# Editing a minibinder against a four helix bundle protein

The target, a four helix bundle protein from Chitinophagaceae: MVIDPEPHLNTRMFDFEKLEVYQVTKTQNIEVLKFLFQQPGLNADFANQWKEVSMGTVINLAESTARMTHPEKKHFLTIARGNINSCVALMELGKEIGWIDRADL

The starting design, a minibinder of 74 residues: MDKEFQKILEIEENIGENLAELLAVYEELEDDDDDDDDDEKEELKKEAKEIIKEIARLFKEARKYWKKIRKASQ

Computed backbone of the complex, before any changes:
């Protein structure tokens, strides 16, 4: 592997919309992770699953924006969408069983 | 708050819908290589960019509500 002498020039601002979606997805999921760390009454297995799918959304959207071919983009978008659906399901479940309401001190 | 959680659920569902639309656009771009004209491909690429922009807006909106919940719980 040859070391690129100016690697940051090759990655800087190549696609503003792609960079923006990664940054806002990351910062939104940082807020989710901070919320989960501040919920001492939340079941650990439930919180860990939610953390995992929250991080998975960020990672797979980033991967999709970085890939060059449409089949690769579709692959990572499919995973990211599954993680979003899991986030919705976990939020609904946590709300219905009362874990989120109690944790909302 | 119950209100903030409900708003986030709606936003996350909208993100899911926009991801499904983006997948459909990439499916058309993948399948139409042989019989597309350049104008149709450019319109699909433009649509993909607008969907990505909407996804970013939705995540930014969800972040607002998460910040309210987190501050209320401090």
């Amino acid at each position: 592997m040859v070391i690129d002498p100016e690697p940051h020039l090759n990655t800087r601002m190549f696609d503003f919309e792609k960079l923006e979606v990664y940054q806002v997805t990351k910062t939104q999921n940082i807020e989710v992770l901070k919320f989960l760390f501040q919920q001492p009454g939340l079941n650990a297995d439930f919180a860990n699953q939610w953390k995992e799918v929250s991080m998975g959304t960020v990672i797979n959207l980033a991967e999709s924006t970085a890939r060059m071919t449409h089949p690769e983009k579709k692959h990572f978008l499919t995973i990211a969408r599954g993680n979003i659906n899991s986030c919705v399901a976990l939020m609904e479940l946590g709300k219905e069983i009362g874990w989120i309401d109690r944790a909302d001190l | 708050m119950d209100k903030e959680f409900q708003k986030i659920l709606e936003i996350e569902e909208n993100i899911g819908e926009n991801l499904a639309e983006l997948l459909a656009v990439y499916e058309e771009l993948e399948d139409d290589d042989d019989d597309d004209d350049d104008d149709e491909k450019e319109e699909l690429k433009k649509e993909a960019k607008e969907i990505i922009k909407e996804i970013a807006r939705l995540f930014k909106e969800a972040r607002k509500y998460w910040k309210k919940i987190r501050k209320a719980s401090q």

The site is mostly helical, and the binder lays two helices across it. Helix 1 follows the target from H70 to D101, passing the basic K74, R81 and K95 and the hydrophobic L77, I84, V88 and M91. Helix 2 mainly covers the target from E17 to F35, where V21, V24 and F35 lie among polar residues such as E20, Q28 and E31.

All structures and changes in binding described here are predictions, with no measurement behind them. Each mutant is made from, and compared with, the best design so far, called the parent sequence.

## E30D

What happens when E30D shortens an acidic side chain at the end of helix 1? The mutant is predicted to bind about as well as the parent sequence. Aspartate keeps both the salt bridge to the target's K74 and the contact with its P71, so the shorter reach appears sufficient. The edit is not carried forward.

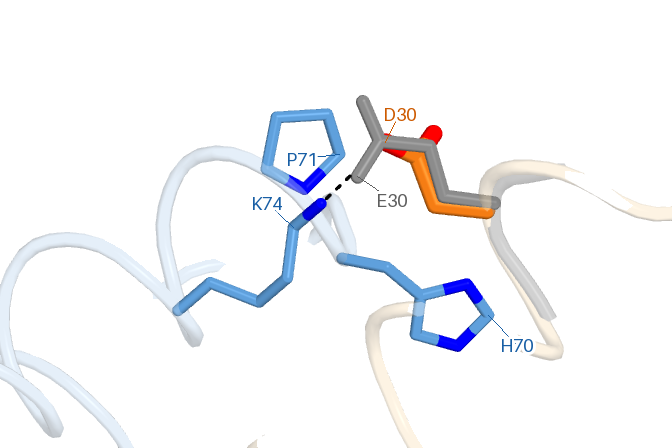
E30D, with the old side chain in gray, the new one in orange and the target's H70, P71 and K74 in blue. The close-ups each come from a single predicted structure, whose polar contacts are dashed; a bond that most other predictions lack is treated as absent in the text.

## F59W, K60R and R70V

How does helix 2 take F59W, K60R and R70V together? This mutant is expected to be a weaker binder and is discarded.

The binder's F59 sits against the target's V24, T25, Q28, L61 and I84. Tryptophan holds on to V24 and Q28 and reaches T57 but loses the rest, and the binder's A62 comes away from Q28. R60 preserves the salt bridge to the target's E20 and adds contact with V24, whereas V70 gives up the bridge to the target's E31. An ill-fitting ring or the lost charge pair could be responsible, but neither is tested alone.

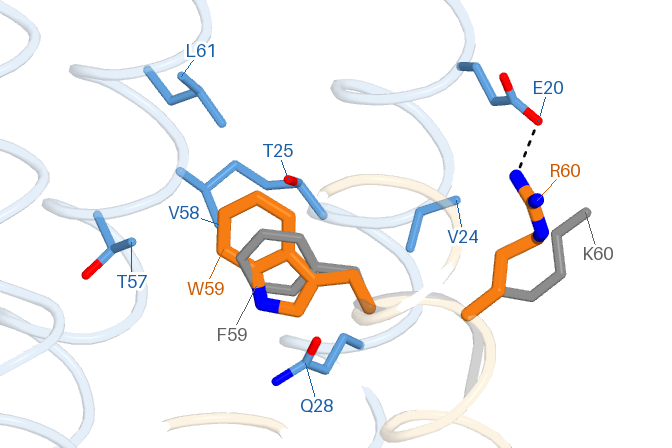
F59W and K60R beside target residues including E20, V24, Q28, T57 and L61.

## L9I, L22Y and I69L

Do L9I and L22Y in helix 1, with I69L in helix 2, make a difference? In silico the mutant performs much like the parent sequence, which stays. I9 keeps the target's M91 and E92 but loses V88, Y22 adds the target's K18 to its contact with L77, and L69 meets the target's F35 as isoleucine does. Small gains and losses in packing may cancel.

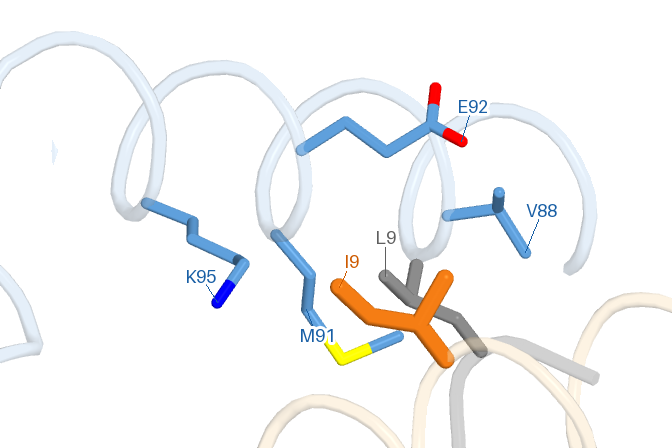
L9I among the target's V88, M91, E92 and K95.

## F5I

What does F5I do by removing an aromatic ring near the start of helix 1? Predicted binding hardly changes, and the edit is not kept. Phenylalanine lies against the target's F35, M91 and I100, while the smaller isoleucine reaches only I100. The contacts do not explain why this loss is tolerated.

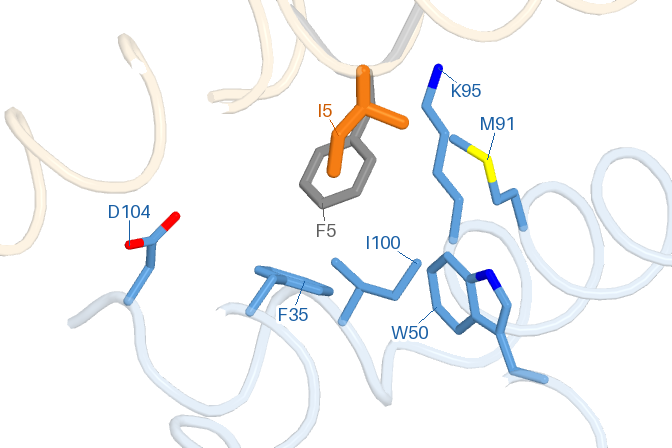
F5I with target residues including F35, M91 and I100.

## F5L, Q6N and E13N

And if helix 1 receives F5L along with Q6N and E13N? The mutant is expected to be a similar binder, so the parent sequence stands. L5 trades the target's F35 and M91 for K95 while staying on I100, and N6 preserves a hydrogen bond to that same lysine. N13 still touches the target's V88 and removes a negative charge near its E92, with no net benefit in this combination.

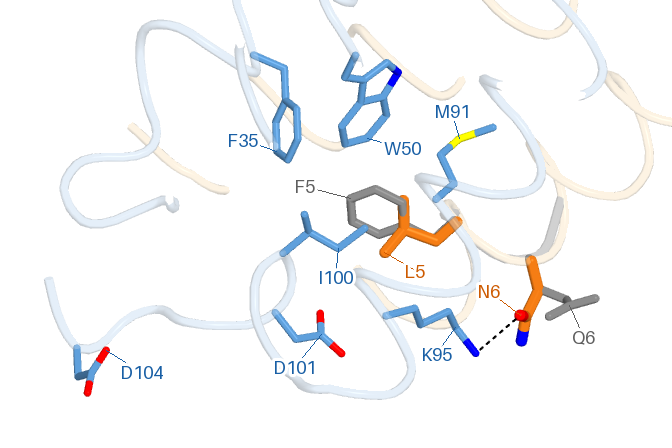
F5L and Q6N near the target's F35, M91, K95 and I100.

## A72I

Does A72I, adding bulk near the end of helix 2, matter? The mutant is predicted to bind no better and no worse. Neither alanine nor isoleucine makes lasting contact with the target, so the extra hydrophobic surface presumably goes unused. Alanine stays.

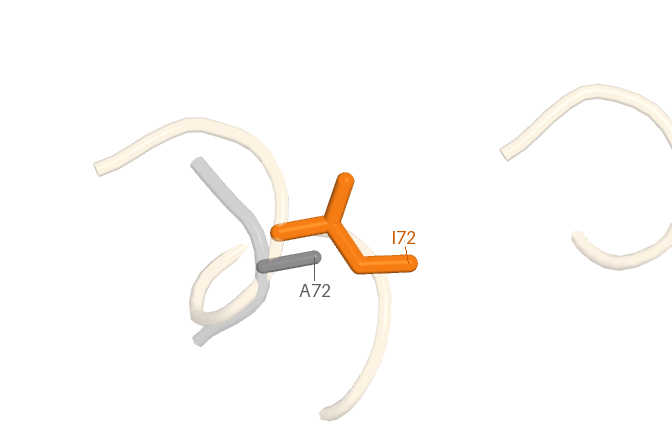
A72I, with no target residue near enough to be drawn.

## R63L

What comes of R63L, which swaps a charged residue in helix 2 for a hydrophobic one? The mutant comes out roughly level in silico and is set aside. Leucine rests on the target's T27 and Q28, as arginine does, and also touches E31. This suggests that the position has little need of a positive charge.

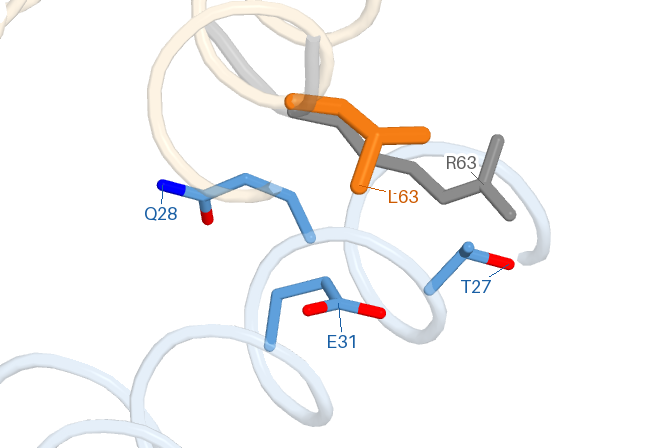
R63L facing the target's T27, Q28 and E31.

## E27D

How does the design respond when E27D takes a methylene group out of a helix 1 side chain? Expected binding stays about the same, and glutamate is retained. Either acid forms a salt bridge with the target's K74, whose long, flexible side chain can probably accommodate the difference.

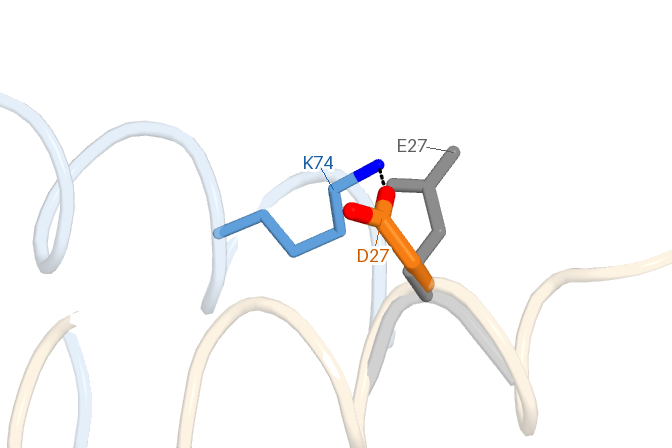
E27D next to the target's K74.

## D2E, L29M and A56Q

What is the sum of D2E and L29M, at opposite ends of helix 1, and A56Q in helix 2? The mutant is predicted to bind much as before and is not adopted. E2 only grazes the target's K95, losing the salt bridge but also the closeness to the like-charged D101. M29 still meets the target's H70, and Q56 its E20 and V21, although the binder's I52 and I55 slip off V21.

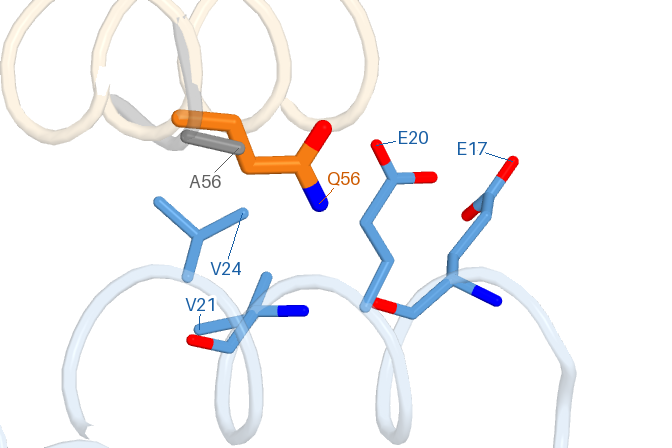
A56Q alongside the target's E17, E20, V21 and V24.

## G16S

What follows when G16S puts a small polar side chain in the middle of helix 1? The mutant is predicted to bind better, and it becomes the parent sequence.

Glycine scarcely reaches the target's R81 and I84. Serine hydrogen bonds to the target's R81 and N85, and a backbone hydrogen bond to R81 appears too, while the binder's I15 loses touch with I84. The hydroxyl plausibly satisfies polar groups that glycine cannot. Replacing a flexible glycine may also steady the helix.

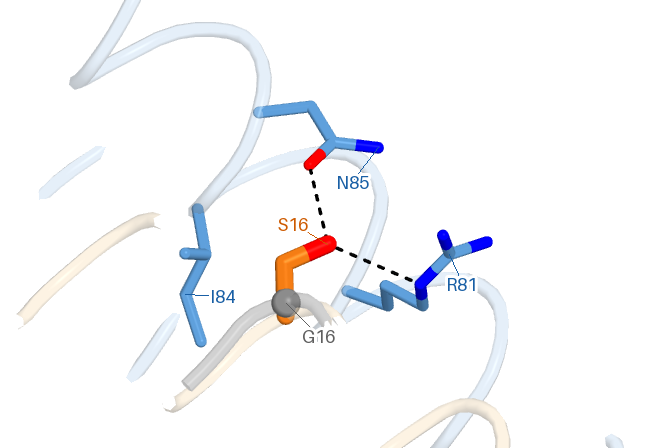
G16S with the target's R81, I84 and N85.

## F5Y, L23E and S73Q

With S16 in place, what do F5Y and L23E in helix 1 and S73Q in helix 2 bring? The mutant outperforms the parent sequence in silico, and all three edits are carried forward.

Y5 keeps a ring against the target's F35 and I100, exchanges M91 for K95 and D101, and hydrogen bonds to the backbone of I100. E23 retains leucine's packing with the target's K74 and L77, adding a hydrogen bond to T78 and a salt bridge to R81, a natural match for this basic stretch. Q73 hydrogen bonds to the target's Q39, which serine only brushes.

Elsewhere, the binder's E27 regains its salt bridge to the target's K74, while the binder's E12 and S16 lose their hydrogen bonds to the target's Q28 and R81, respectively. Each edit adds a polar interaction, so none can be given the credit alone.

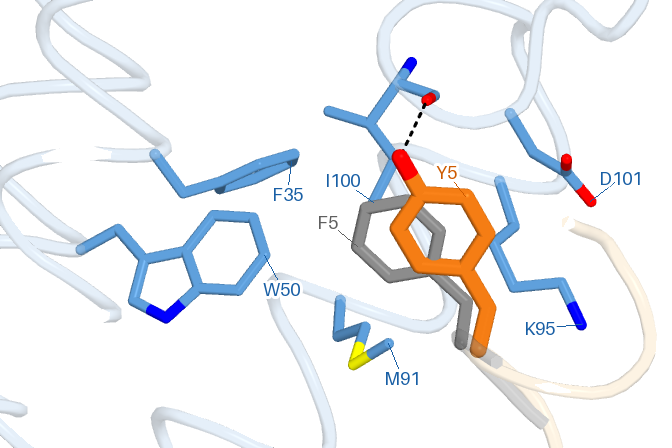
F5Y amid target residues including F35, K95, I100 and D101.

## E30N

Does it matter if E30N neutralizes the end of helix 1? The mutant is expected to be about as strong a binder as the new parent sequence, and is not kept. In this background E30 touches the target's P71 without forming a salt bridge, and asparagine does the same, so the charge seems dispensable.

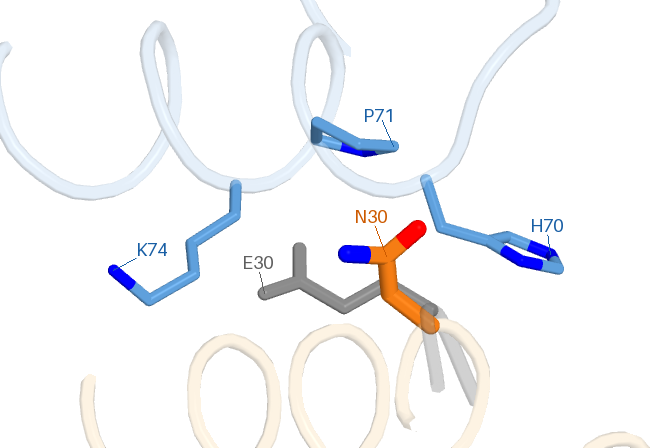
E30N near the target's H70, P71 and K74.

## R63Y

What about a ring in helix 2, by way of R63Y? Computed binding is essentially unchanged, so arginine remains. Tyrosine covers the same target residues, T27, Q28 and E31. The binder's Y5 also shifts, leaving the target's F35 and D101 for W50 and a hydrogen bond to the backbone of M91.

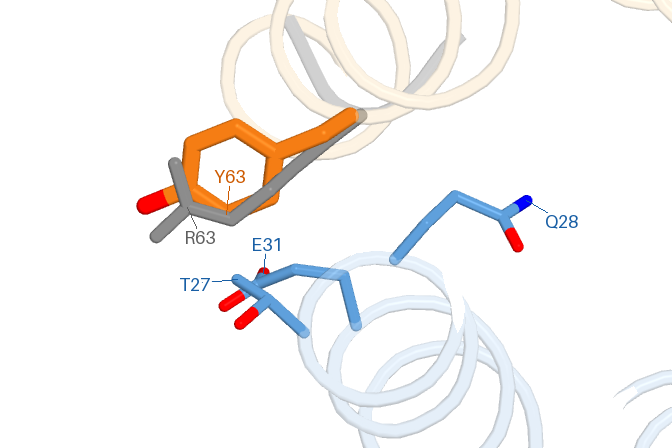
R63Y against the target's T27, Q28 and E31.

## R63K

How does R63K, which keeps the positive charge, compare? It roughly matches the parent sequence in silico and is not taken up. Lysine preserves the packing and adds a hydrogen bond to the target's T27. A hydrogen bond need not pay off, since its partners must give up bonds to water to form it.

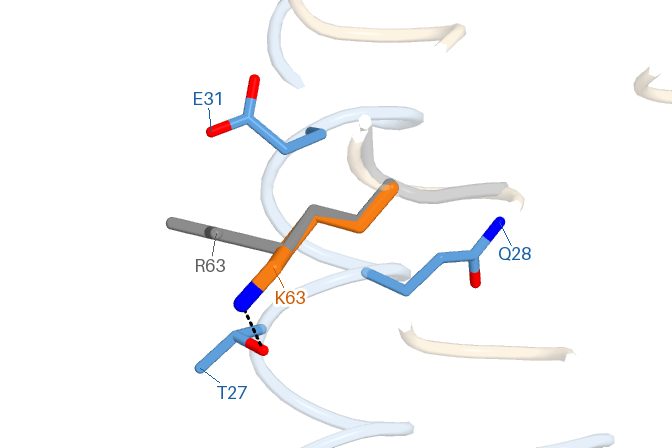
R63K beside the target's T27, Q28 and E31.

## L9M

What does L9M achieve with a more flexible side chain in helix 1? The mutant is predicted to bind about equally well, and leucine stays. Both residues nestle against the target's V88, M91 and E92, so methionine appears to do the same job.

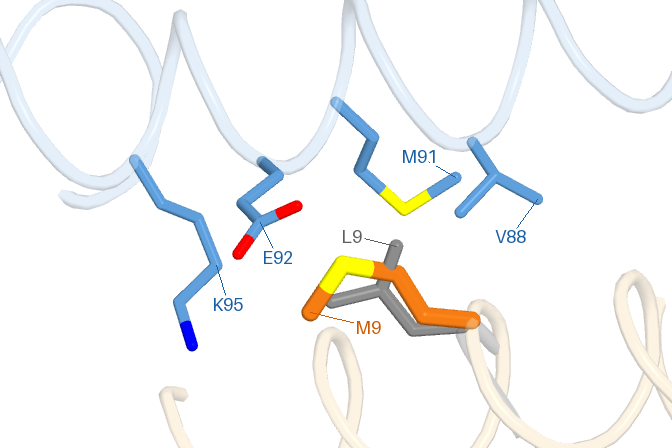
L9M with the target's V88, M91, E92 and K95.

## E27Q

What if E27Q turns a helix 1 acid into its amide? No real change in binding is predicted, and the parent sequence holds. The salt bridge to the target's K74 becomes a hydrogen bond, with packing intact. Taken with E27D, this suggests that an acid or a neutral acceptor serves this lysine similarly.

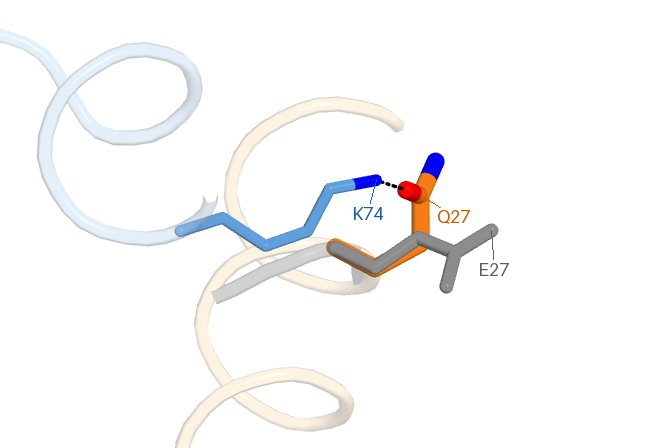
E27Q and the target's K74.

## L9W, F59I and K67E

Where do L9W in helix 1 and F59I and K67E in helix 2 lead? The mutant underperforms in silico, and its edits are dropped.

W9 touches the same target residues as leucine, though with far more bulk. I59 keeps the target's V24, T25 and Q28 but falls short of L61, and E67 sets a negative charge beside the target's E31. The binder's R70 also loses a hydrogen bond to the target's Q38. Any of these might contribute. Both replacements of F59 lose L61, which hints that phenylalanine's shape matters, although each comes with other edits.

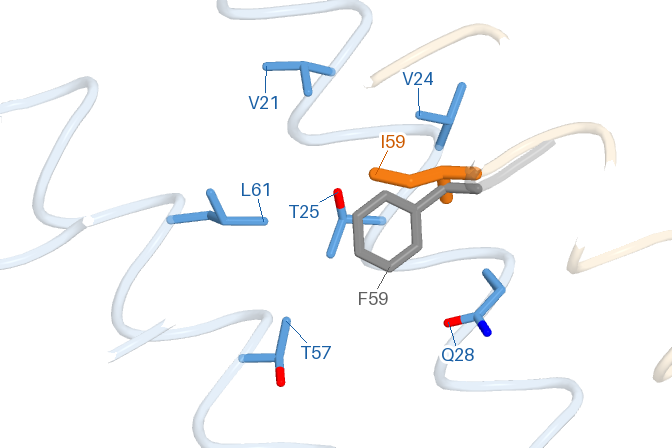
F59I among target residues including V24, T25, Q28 and L61.

## D2M, S16N and I69A

How do D2M and S16N in helix 1 combine with I69A in helix 2? The mutant is predicted to bind worse and is rejected.

M2 touches the target's K95 and D101 but cannot form aspartate's salt bridge to K95. N16 keeps the hydrogen bond to the target's N85 and adds bonding to R81, and A69 still meets the target's F35, with less side chain to offer. The contacts do not settle the cause: the mutant containing D2E loses the same bridge without evident cost, and N16 gains interactions.

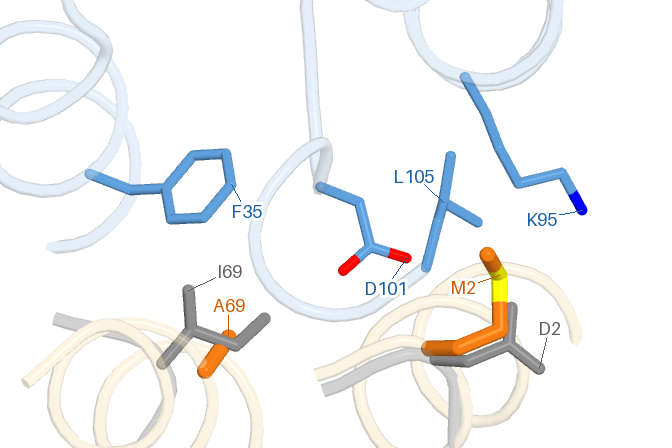
D2M and I69A with the target's F35, K95, D101 and L105.

## The resulting design

The best design overall carries F5Y, G16S, L23E and S73Q. It is expected to be a far stronger binder than the starting design, and its interface is modelled with confidence.

Its sequence: MDKEYQKILEIEENISENLAELEAVYEELEDDDDDDDDDEKEELKKEAKEIIKEIARLFKEARKYWKKIRKAQQ

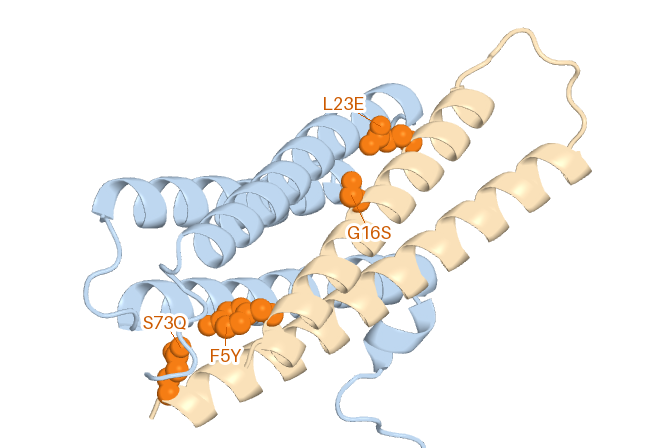
The whole final complex, with the target in pale blue, the binder in pale orange and the side chains that differ from the start as orange spheres.

## What this target wants from a binder

The predictions favor a hydrophobic core bordered by well-placed polar groups. In helix 2, F59 fits against the target's V24, T25, Q28 and L61. The binder's W66, never edited, spans the target's V32, F35, W50 and M91, and I69 helps cover F35. In helix 1, position 9 accepts leucine, isoleucine or methionine beside the target's M91.

The clearest predicted gain comes from serine in place of glycine at binder position 16, facing the target's N85. Favored as a group are tyrosine at 5 for the backbone of the target's I100, glutamate at 23 for its T78 and R81, and glutamine at 73 for its Q39. Binder positions 27, 30, 63 and 72 tolerate every replacement tried, with no clear gain.

The predictions disfavor combinations that reshape F59 while removing a positive partner for the target's E31 or placing an acid beside it. They also disfavor D2M, S16N and I69A together. These cautions apply to the combinations, since none of those edits is tested alone.